Mutating a nanobody against a bacterial cupin

An arginine stands out on one strand of this bacterial cupin type-2 domain-containing protein, next to a pair of tyrosines and within reach of both CDR2 and CDR3 of a 123-residue nanobody. All the structures and binding effects described here are computed, not measured.

Target: MSTPAKPTVFIDNDRVVVTEWRFAPGASTGWHRHGHDYVVVPLMDGKVKLLTKDGETLAEMKKGVPYYRSEGVEHDVINANDGEYAFIEIELK

Starting nanobody: DVQLVESGGGLVQPGGSLRLSCAASGRAISSYDLGWFRQAPGKEREFIGAIDRHNGQLYYALSEYGRFTISRDNSKNTLYLQMNSLRPEDTAVYYCAATSDNNLLEKEYYGYWGQGTLVTVSS

The two are predicted to dock like this:
Amino acid sequence: MSTPAKPTVFIDNDRVVVTEWRFAPGASTGWHRHGHDYVVVPLMDGKVKLLTKDGETLAEMKKGVPYYRSEGVEHDVINANDGEYAFIEIELK
Amino acid sequence: DVQLVESGGGLVQPGGSLRLSCAASGRAISSYDLGWFRQAPGKEREFIGAIDRHNGQLYYALSEYGRFTISRDNSKNTLYLQMNSLRPEDTAVYYCAATSDNNLLEKEYYGYWGQGTLVTVSS
């Protein structure tokens, strides 16, 4: 049984939502669809498992190296590390 | 805008290695997220892995994790797939593909495809 990832909203204004996502080992965001373009900034090196309609993918994350995704991404994000993992998500309204 | 041509396919023994190349023309590959896919007879085209154009972040299908490595050389405008520990189940036509959509994990977002190169793993 996976535990849910813990979101903490740092900023929510008319332009952006900035959320920290923190994951115990094996924790997951649950399946969700993004209604906005967004940027992810990893807070540490590690791996996440991404479940999409096309399968399971492993992403190698580098601390401080951001990536950008477009509105409409639908997936579940799972901590694939032995320890805690975290990233910042910046949604662009 | 970009044309992609795969090469390096052929017959290889089980346990062997093979390096596929994807030569691009028309546009620099640095302008695209790039992926490798394959299609075995009677199966859907499946995602193998991808590289993000901006930061070089790598993504690999979990089922093949550890055996395949993606790299690119922007100066040669070429994407590579190194395949190790090959099995008969890896027999397929291998495709490289490019997208500008930022959603590089799903085949529907790829707009540019090569013609494919056949890899056969058999003794």

Numbering is sequential along each chain, with no antibody scheme. The arginine is target Arg69, which initially forms a salt bridge with binder Asp52 and a hydrogen bond with binder Tyr59. The binder's framework residues Tyr60 and Leu62 pair backbone to backbone with target Leu58 and Glu56, while CDR3 stretches from target Ser70 to Lys53 and Asp54. Each design is made from the best one so far, the parent.

Grafting p.Tyr59Phe and p.Asn102Tyr onto the starting nanobody improves its predicted grip. Binder Phe59 still lies against target Leu50, Thr57 and Ala59 but lacks the hydroxyl that bonded to Arg69, which now bonds to binder Gln57. Binder Tyr102 keeps the asparagine's contacts with target Tyr68 and Arg69, adding packing and a backbone hydrogen bond at Ser70. Either mutation could account for the gain, and this design becomes the parent.

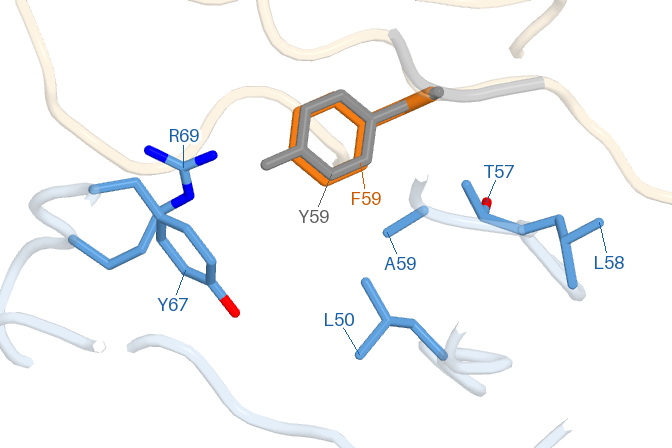
The p.Tyr59Phe site, with the old side chain gray, the new one orange, and target residues including Leu50, Thr57, Ala59 and Arg69 blue. Each close-up shows one of several predicted models, with close polar atoms joined by dashes; the text goes by what most predictions agree on, which may be fewer bonds.

Once p.Asp101His and p.Leu105Ser are in place, the nanobody is predicted to bind far more loosely. Binder Leu105 rested on target Leu50, Thr52 and Thr57, a surface the small, polar serine hardly reaches, and His101 loses the aspartate's hydrogen bond to target Ser70. Lost nonpolar packing is a plausible cause, though the effects cannot be separated. The parent stays.

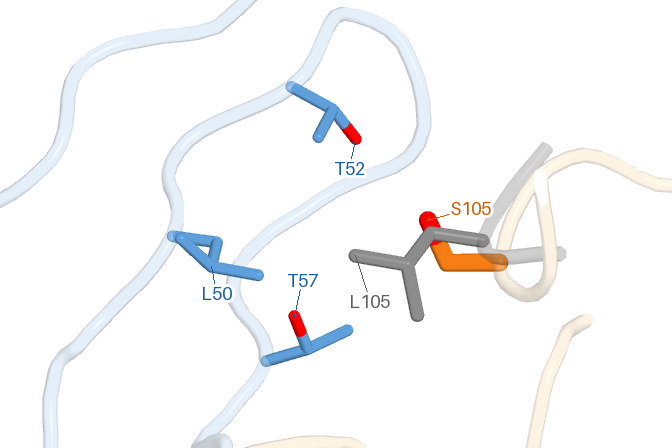
The p.Leu105Ser site with target Leu50, Thr52 and Thr57.

Given p.Tyr102Trp and p.Asn103Glu, the design is expected to fall short of the parent. The tryptophan gives up the tyrosine's packing on target Arg69 and its backbone bond to Ser70, while the glutamate only grazes target Val73, where the asparagine sat snugly. This stretch of CDR3 seems less well seated, and neither mutation is kept.

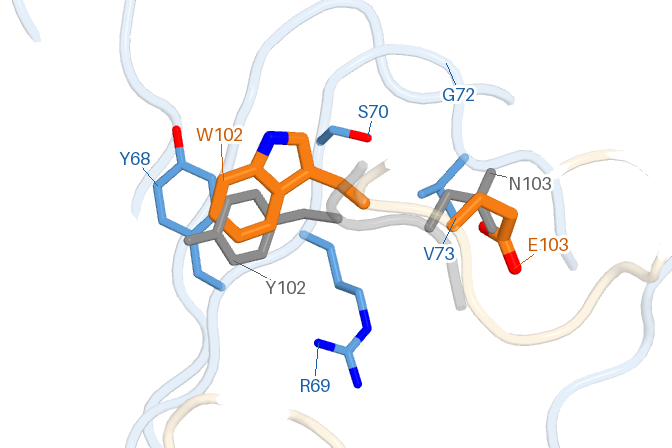
The p.Tyr102Trp and p.Asn103Glu sites with target Tyr68, Arg69, Ser70 and Val73.

Introducing p.Gln57Met leaves the predicted grip about the same. The glutamine hydrogen-bonded to target Arg69 and the backbone of Glu60. Methionine loses those bonds, but stays against target Tyr67 and reaches Met61, so added packing may offset the polar loss. The parent retains its glutamine.

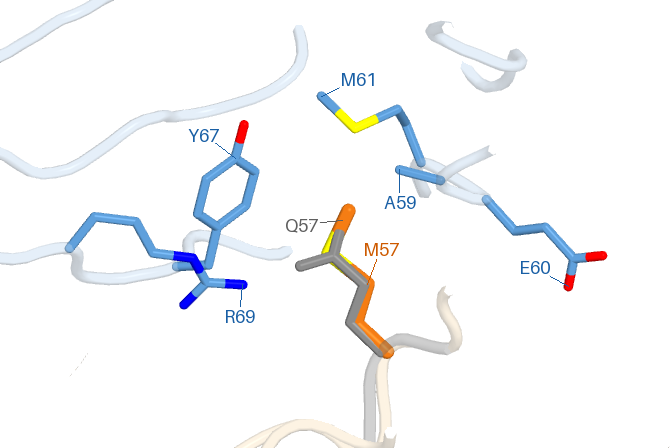
The p.Gln57Met site with target Glu60, Met61, Tyr67 and Arg69.

With p.Leu105Ile in place, the nanobody is predicted to bind more tightly. Isoleucine meets the same target residues as leucine, Leu50, Thr52 and Thr57, and binder Asp101 actually loses a hydrogen bond to target Ser70. The contacts do not explain the gain, although the β-branched shape may fit better. This is the new parent.

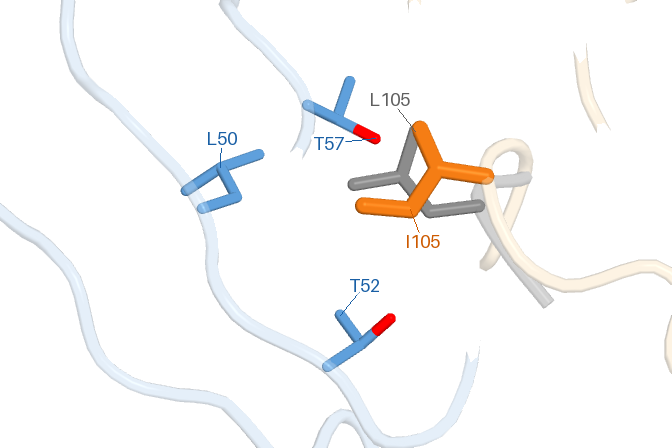
The p.Leu105Ile site with target Leu50, Thr52 and Thr57.

Given p.Gly56Asp and p.Phe59Leu, the design is expected to surpass the parent. Binder position 56 makes no lasting target contact before or after, and Leu59 keeps target Thr57 and Ala59 while letting go of Leu50. Farther off, binder Glu106 trades its salt bridge with target Lys53 for simple packing. Nothing here clearly accounts for the improvement, but a ring at 59 appears unnecessary. Both mutations are carried forward.

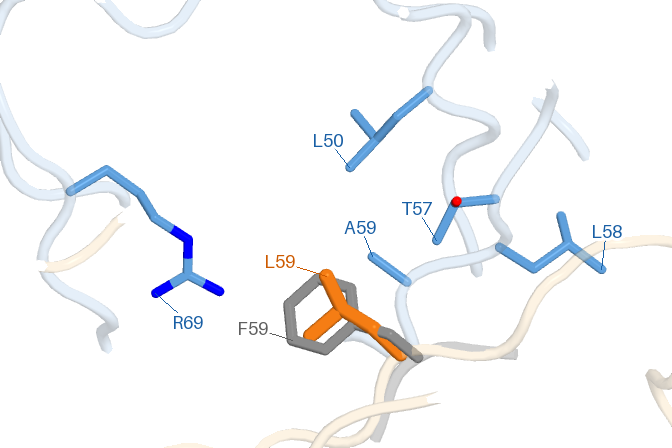
The p.Phe59Leu site with target Leu50, Thr57 and Ala59.

Grafting p.Tyr102Trp alone onto this parent loosens its predicted grip. Like tyrosine, tryptophan covers target Tyr68, Arg69 and Ser70 and pairs with the Ser70 backbone, but a further hydrogen bond to that serine disappears, as does the contact of binder Phe47 with target Thr57. The larger ring may shift how the nanobody sits. Tyrosine stays.

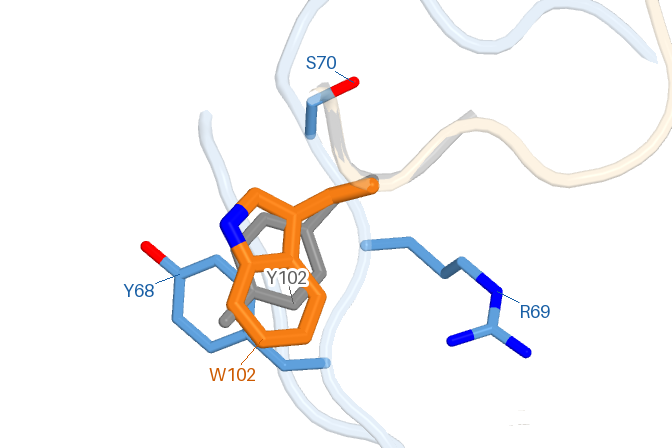
The p.Tyr102Trp site with target Tyr68, Arg69 and Ser70.

Once p.Asp101His and p.Glu106Lys are introduced, predicted binding is much weaker. The histidine leaves target Ser70, and the lysine abandons the glutamate's contact with target Lys53, merely brushing Asp54. Binder Tyr102 also slips from target Tyr68 and Arg69 toward Val73. CDR3 appears displaced, perhaps by the histidine's bulk or by repulsion between lysines, and the design is dropped.

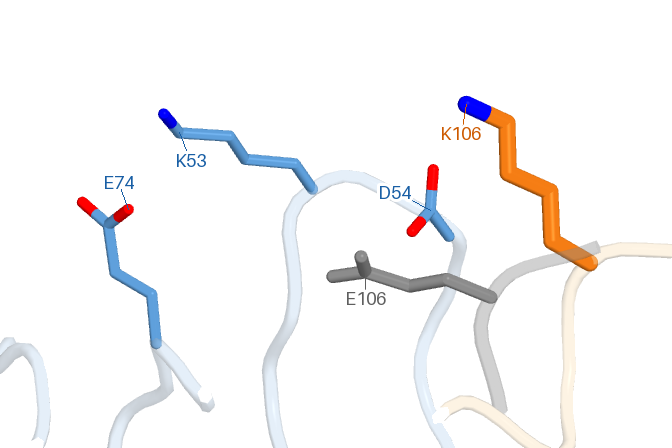
The p.Glu106Lys site with target Lys53, Asp54 and Glu74.

Carrying p.Gln57Asn and p.Tyr102Asp, the design is expected to fall far short of the parent. The shorter amide at 57 bonds to the backbone of target Pro66 and no longer reaches Glu60, Tyr67 or Arg69. The aspartate remains against target Tyr68 and Arg69, but forms no salt bridge and stops packing on Ser70. Lost reach and lost aromatic surface may both matter. The parent stands.

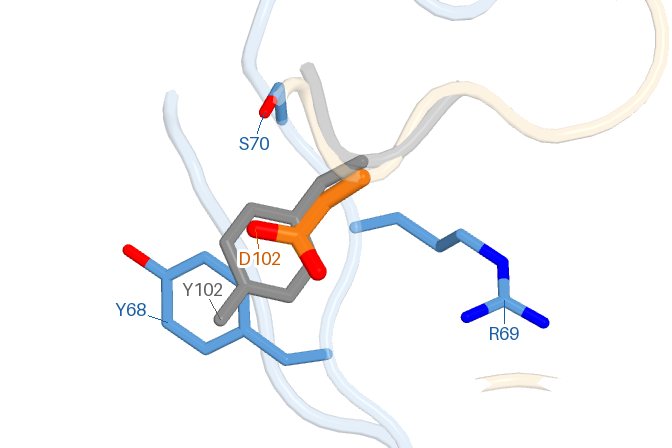
The p.Tyr102Asp site with target Tyr68, Arg69 and Ser70.

Putting p.Tyr102Thr into the parent weakens its modelled hold. Threonine still touches target Tyr68 and Arg69 and hydrogen-bonds to Ser70 through its side chain, but the packing and backbone pairing at Ser70 are gone. The new polar bonds apparently do not replace what tyrosine provides, so the mutation is set aside.

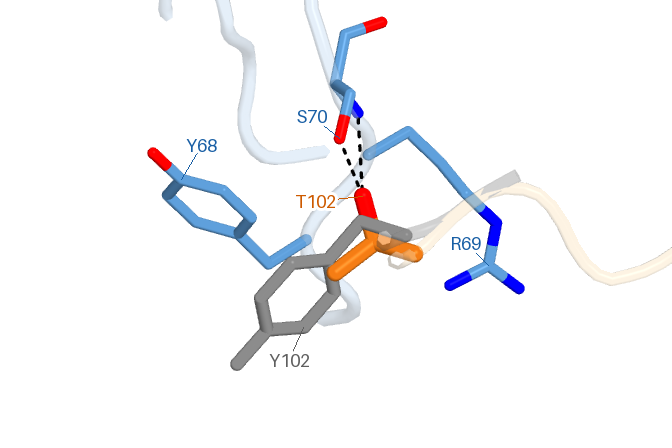
The p.Tyr102Thr site with target Tyr68, Arg69 and Ser70.

With p.Asp101Gly in place, the nanobody is predicted to bind much as before. In this parent the aspartate bonds to target Ser70 only through its backbone, and glycine makes no persistent contact. Both the carboxylate and that bond therefore seem dispensable, though with nothing gained the parent is unchanged.

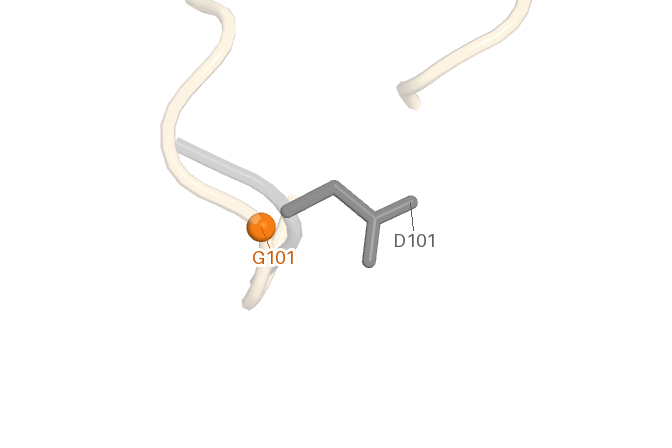
The p.Asp101Gly site, with no target residue near enough to be drawn.

Given p.Gln57Arg and p.Asp101Thr, the design is expected to bind less well than the parent. The arginine adds contacts with target Glu60 and Tyr67, but puts a positive charge beside Arg69, where glutamine made a hydrogen bond. Threonine preserves the backbone bond from 101 to target Ser70, yet binder Tyr102 loses its own bonds to that serine. Repulsion or a disturbed CDR3 could be responsible, and neither mutation is kept.

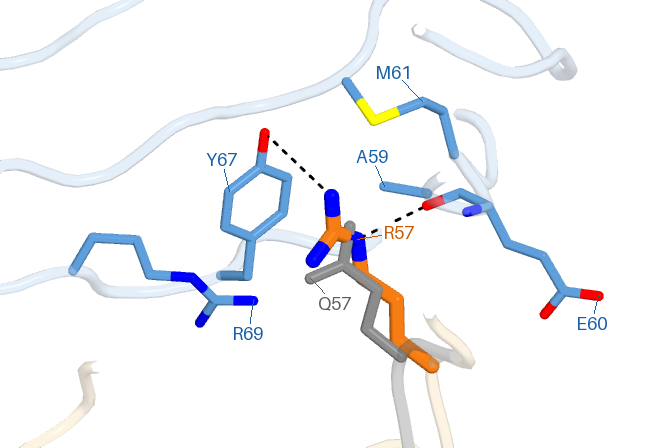
The p.Gln57Arg site with target Glu60, Tyr67 and Arg69.

Grafting p.Tyr102Gln and p.Lys107His onto the parent loosens its computed grip. Glutamine holds on to target Tyr68, Arg69 and the backbone pairing with Ser70, but no longer packs against that serine. Histidine loses the lysine's glancing contact with target Asp54. The earlier single mutations at 102 make the missing tyrosine the likelier cause. The parent stays.

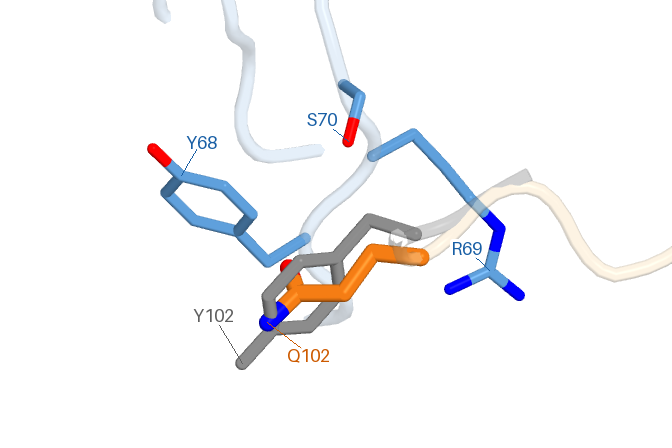
The p.Tyr102Gln site with target Tyr68, Arg69 and Ser70.

Once p.Asn55Asp and p.Leu104Val are made, the nanobody is predicted to bind far more loosely. Binder Asn55 lay against target Val65 and hydrogen-bonded to the backbone of Pro66. Aspartate, which cannot donate to a backbone carbonyl, loses both, and binder Gln57 releases target Glu60. Valine still meets target Arg69 as leucine did, so suspicion falls on position 55, without proof. Both are discarded.

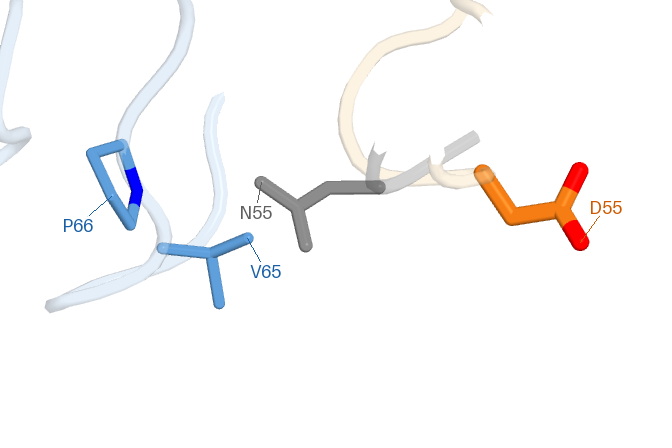
The p.Asn55Asp site with target Val65 and Pro66.

Given p.Asp52Lys and p.Asn103Arg, the design is expected to fall far below the parent. Binder Asp52 lay at the fringe of target Tyr67 and Arg69, and Asn103 rested on target Val73. The mutant cannot be placed reliably on the target, so repulsion between the new lysine and Arg69 is only a guess. It goes no further.

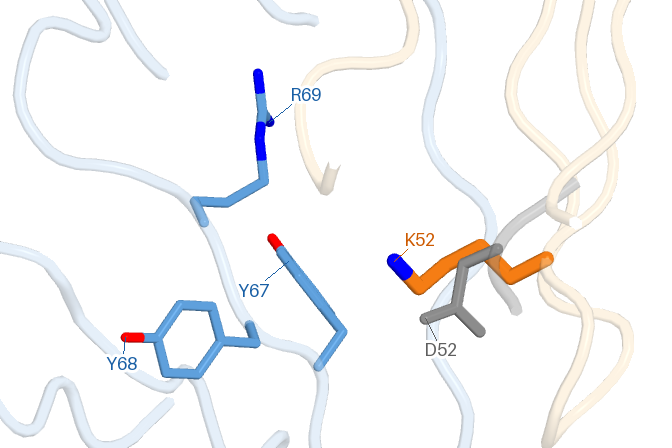
The p.Asp52Lys site with target Tyr67, Tyr68 and Arg69.

Adding p.Asp52Trp and p.Gln57Phe to the parent greatly weakens its predicted hold. Both put large rings in place of polar groups near target Tyr67 and Arg69, and phenylalanine cannot make the glutamine's hydrogen bonds. Crowding is plausible, but the modelled complex is too uncertain to show new contacts. The parent is retained.

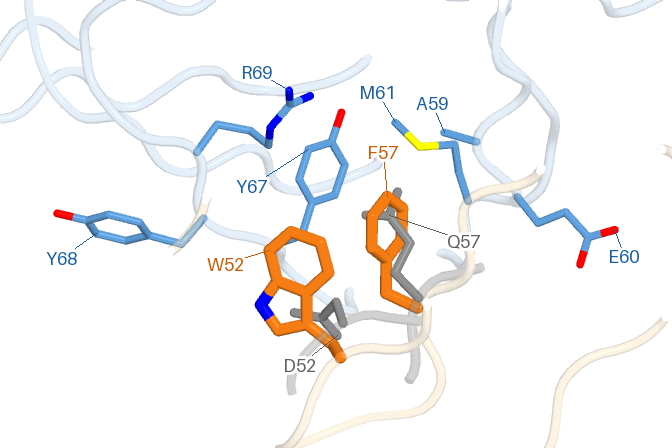
The p.Gln57Phe and p.Asp52Trp sites with target Glu60, Met61, Tyr67 and Arg69.

With p.Leu59Met and p.Leu104Phe in place, predicted binding is much looser. Methionine keeps target Ala59 but loses Thr57, and phenylalanine sits on target Arg69 as leucine did. Binder Glu106 even regains its salt bridge with target Lys53. These modest changes do not explain so large a drop, and the design is not kept.

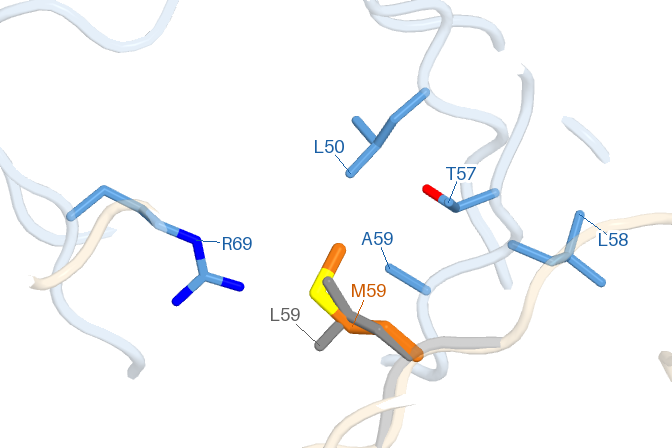
The p.Leu59Met site with target Thr57, Ala59 and Arg69.

The best design overall therefore carries p.Gly56Asp, p.Tyr59Leu, p.Asn102Tyr and p.Leu105Ile. It is predicted to bind far better than the starting nanobody, with a confidently modelled interface.

Final nanobody: DVQLVESGGGLVQPGGSLRLSCAASGRAISSYDLGWFRQAPGKEREFIGAIDRHNDQLLYALSEYGRFTISRDNSKNTLYLQMNSLRPEDTAVYYCAATSDYNLIEKEYYGYWGQGTLVTVSS

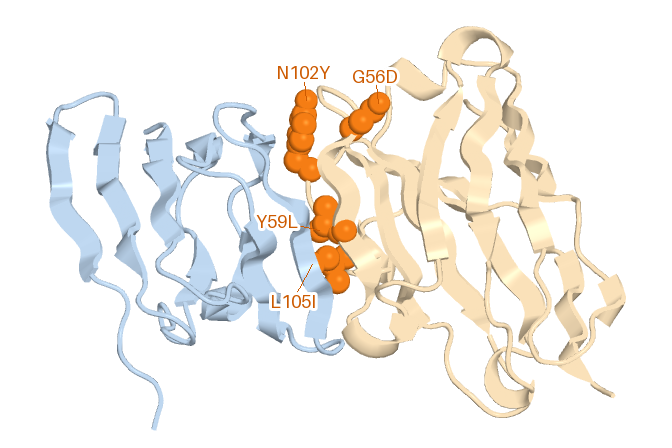
The whole final complex, with the target pale blue, the binder pale orange, and the side chains that differ from the start as orange spheres.

The predictions favor a binder whose residues 58, 60 and 62 pair through their backbones with the target strand from Glu56 to Glu60, while CDR2 and CDR3 close around target Arg69. Binder position 102 does best with tyrosine, spread across target Tyr68, Arg69 and Ser70. Beside target Thr57, branched aliphatic side chains suit: isoleucine at 105 and leucine at 59, though the latter arrives together with Asp56. At 57, glutamine's hydrogen bonds and methionine's packing serve about equally, and 101 can do without a side chain.

Tryptophan and threonine at 102 are best avoided, since each lowers predicted binding by itself. The other cautions rest on paired mutations and are less certain. They favor keeping an amide at 55 for the target Pro66 backbone, Asn103 against target Val73, Leu104 against target Arg69 and Glu106 near target Lys53. They argue against positive charges or bulky rings at binder positions 52 and 57, histidine at 101, and a small polar residue at 105.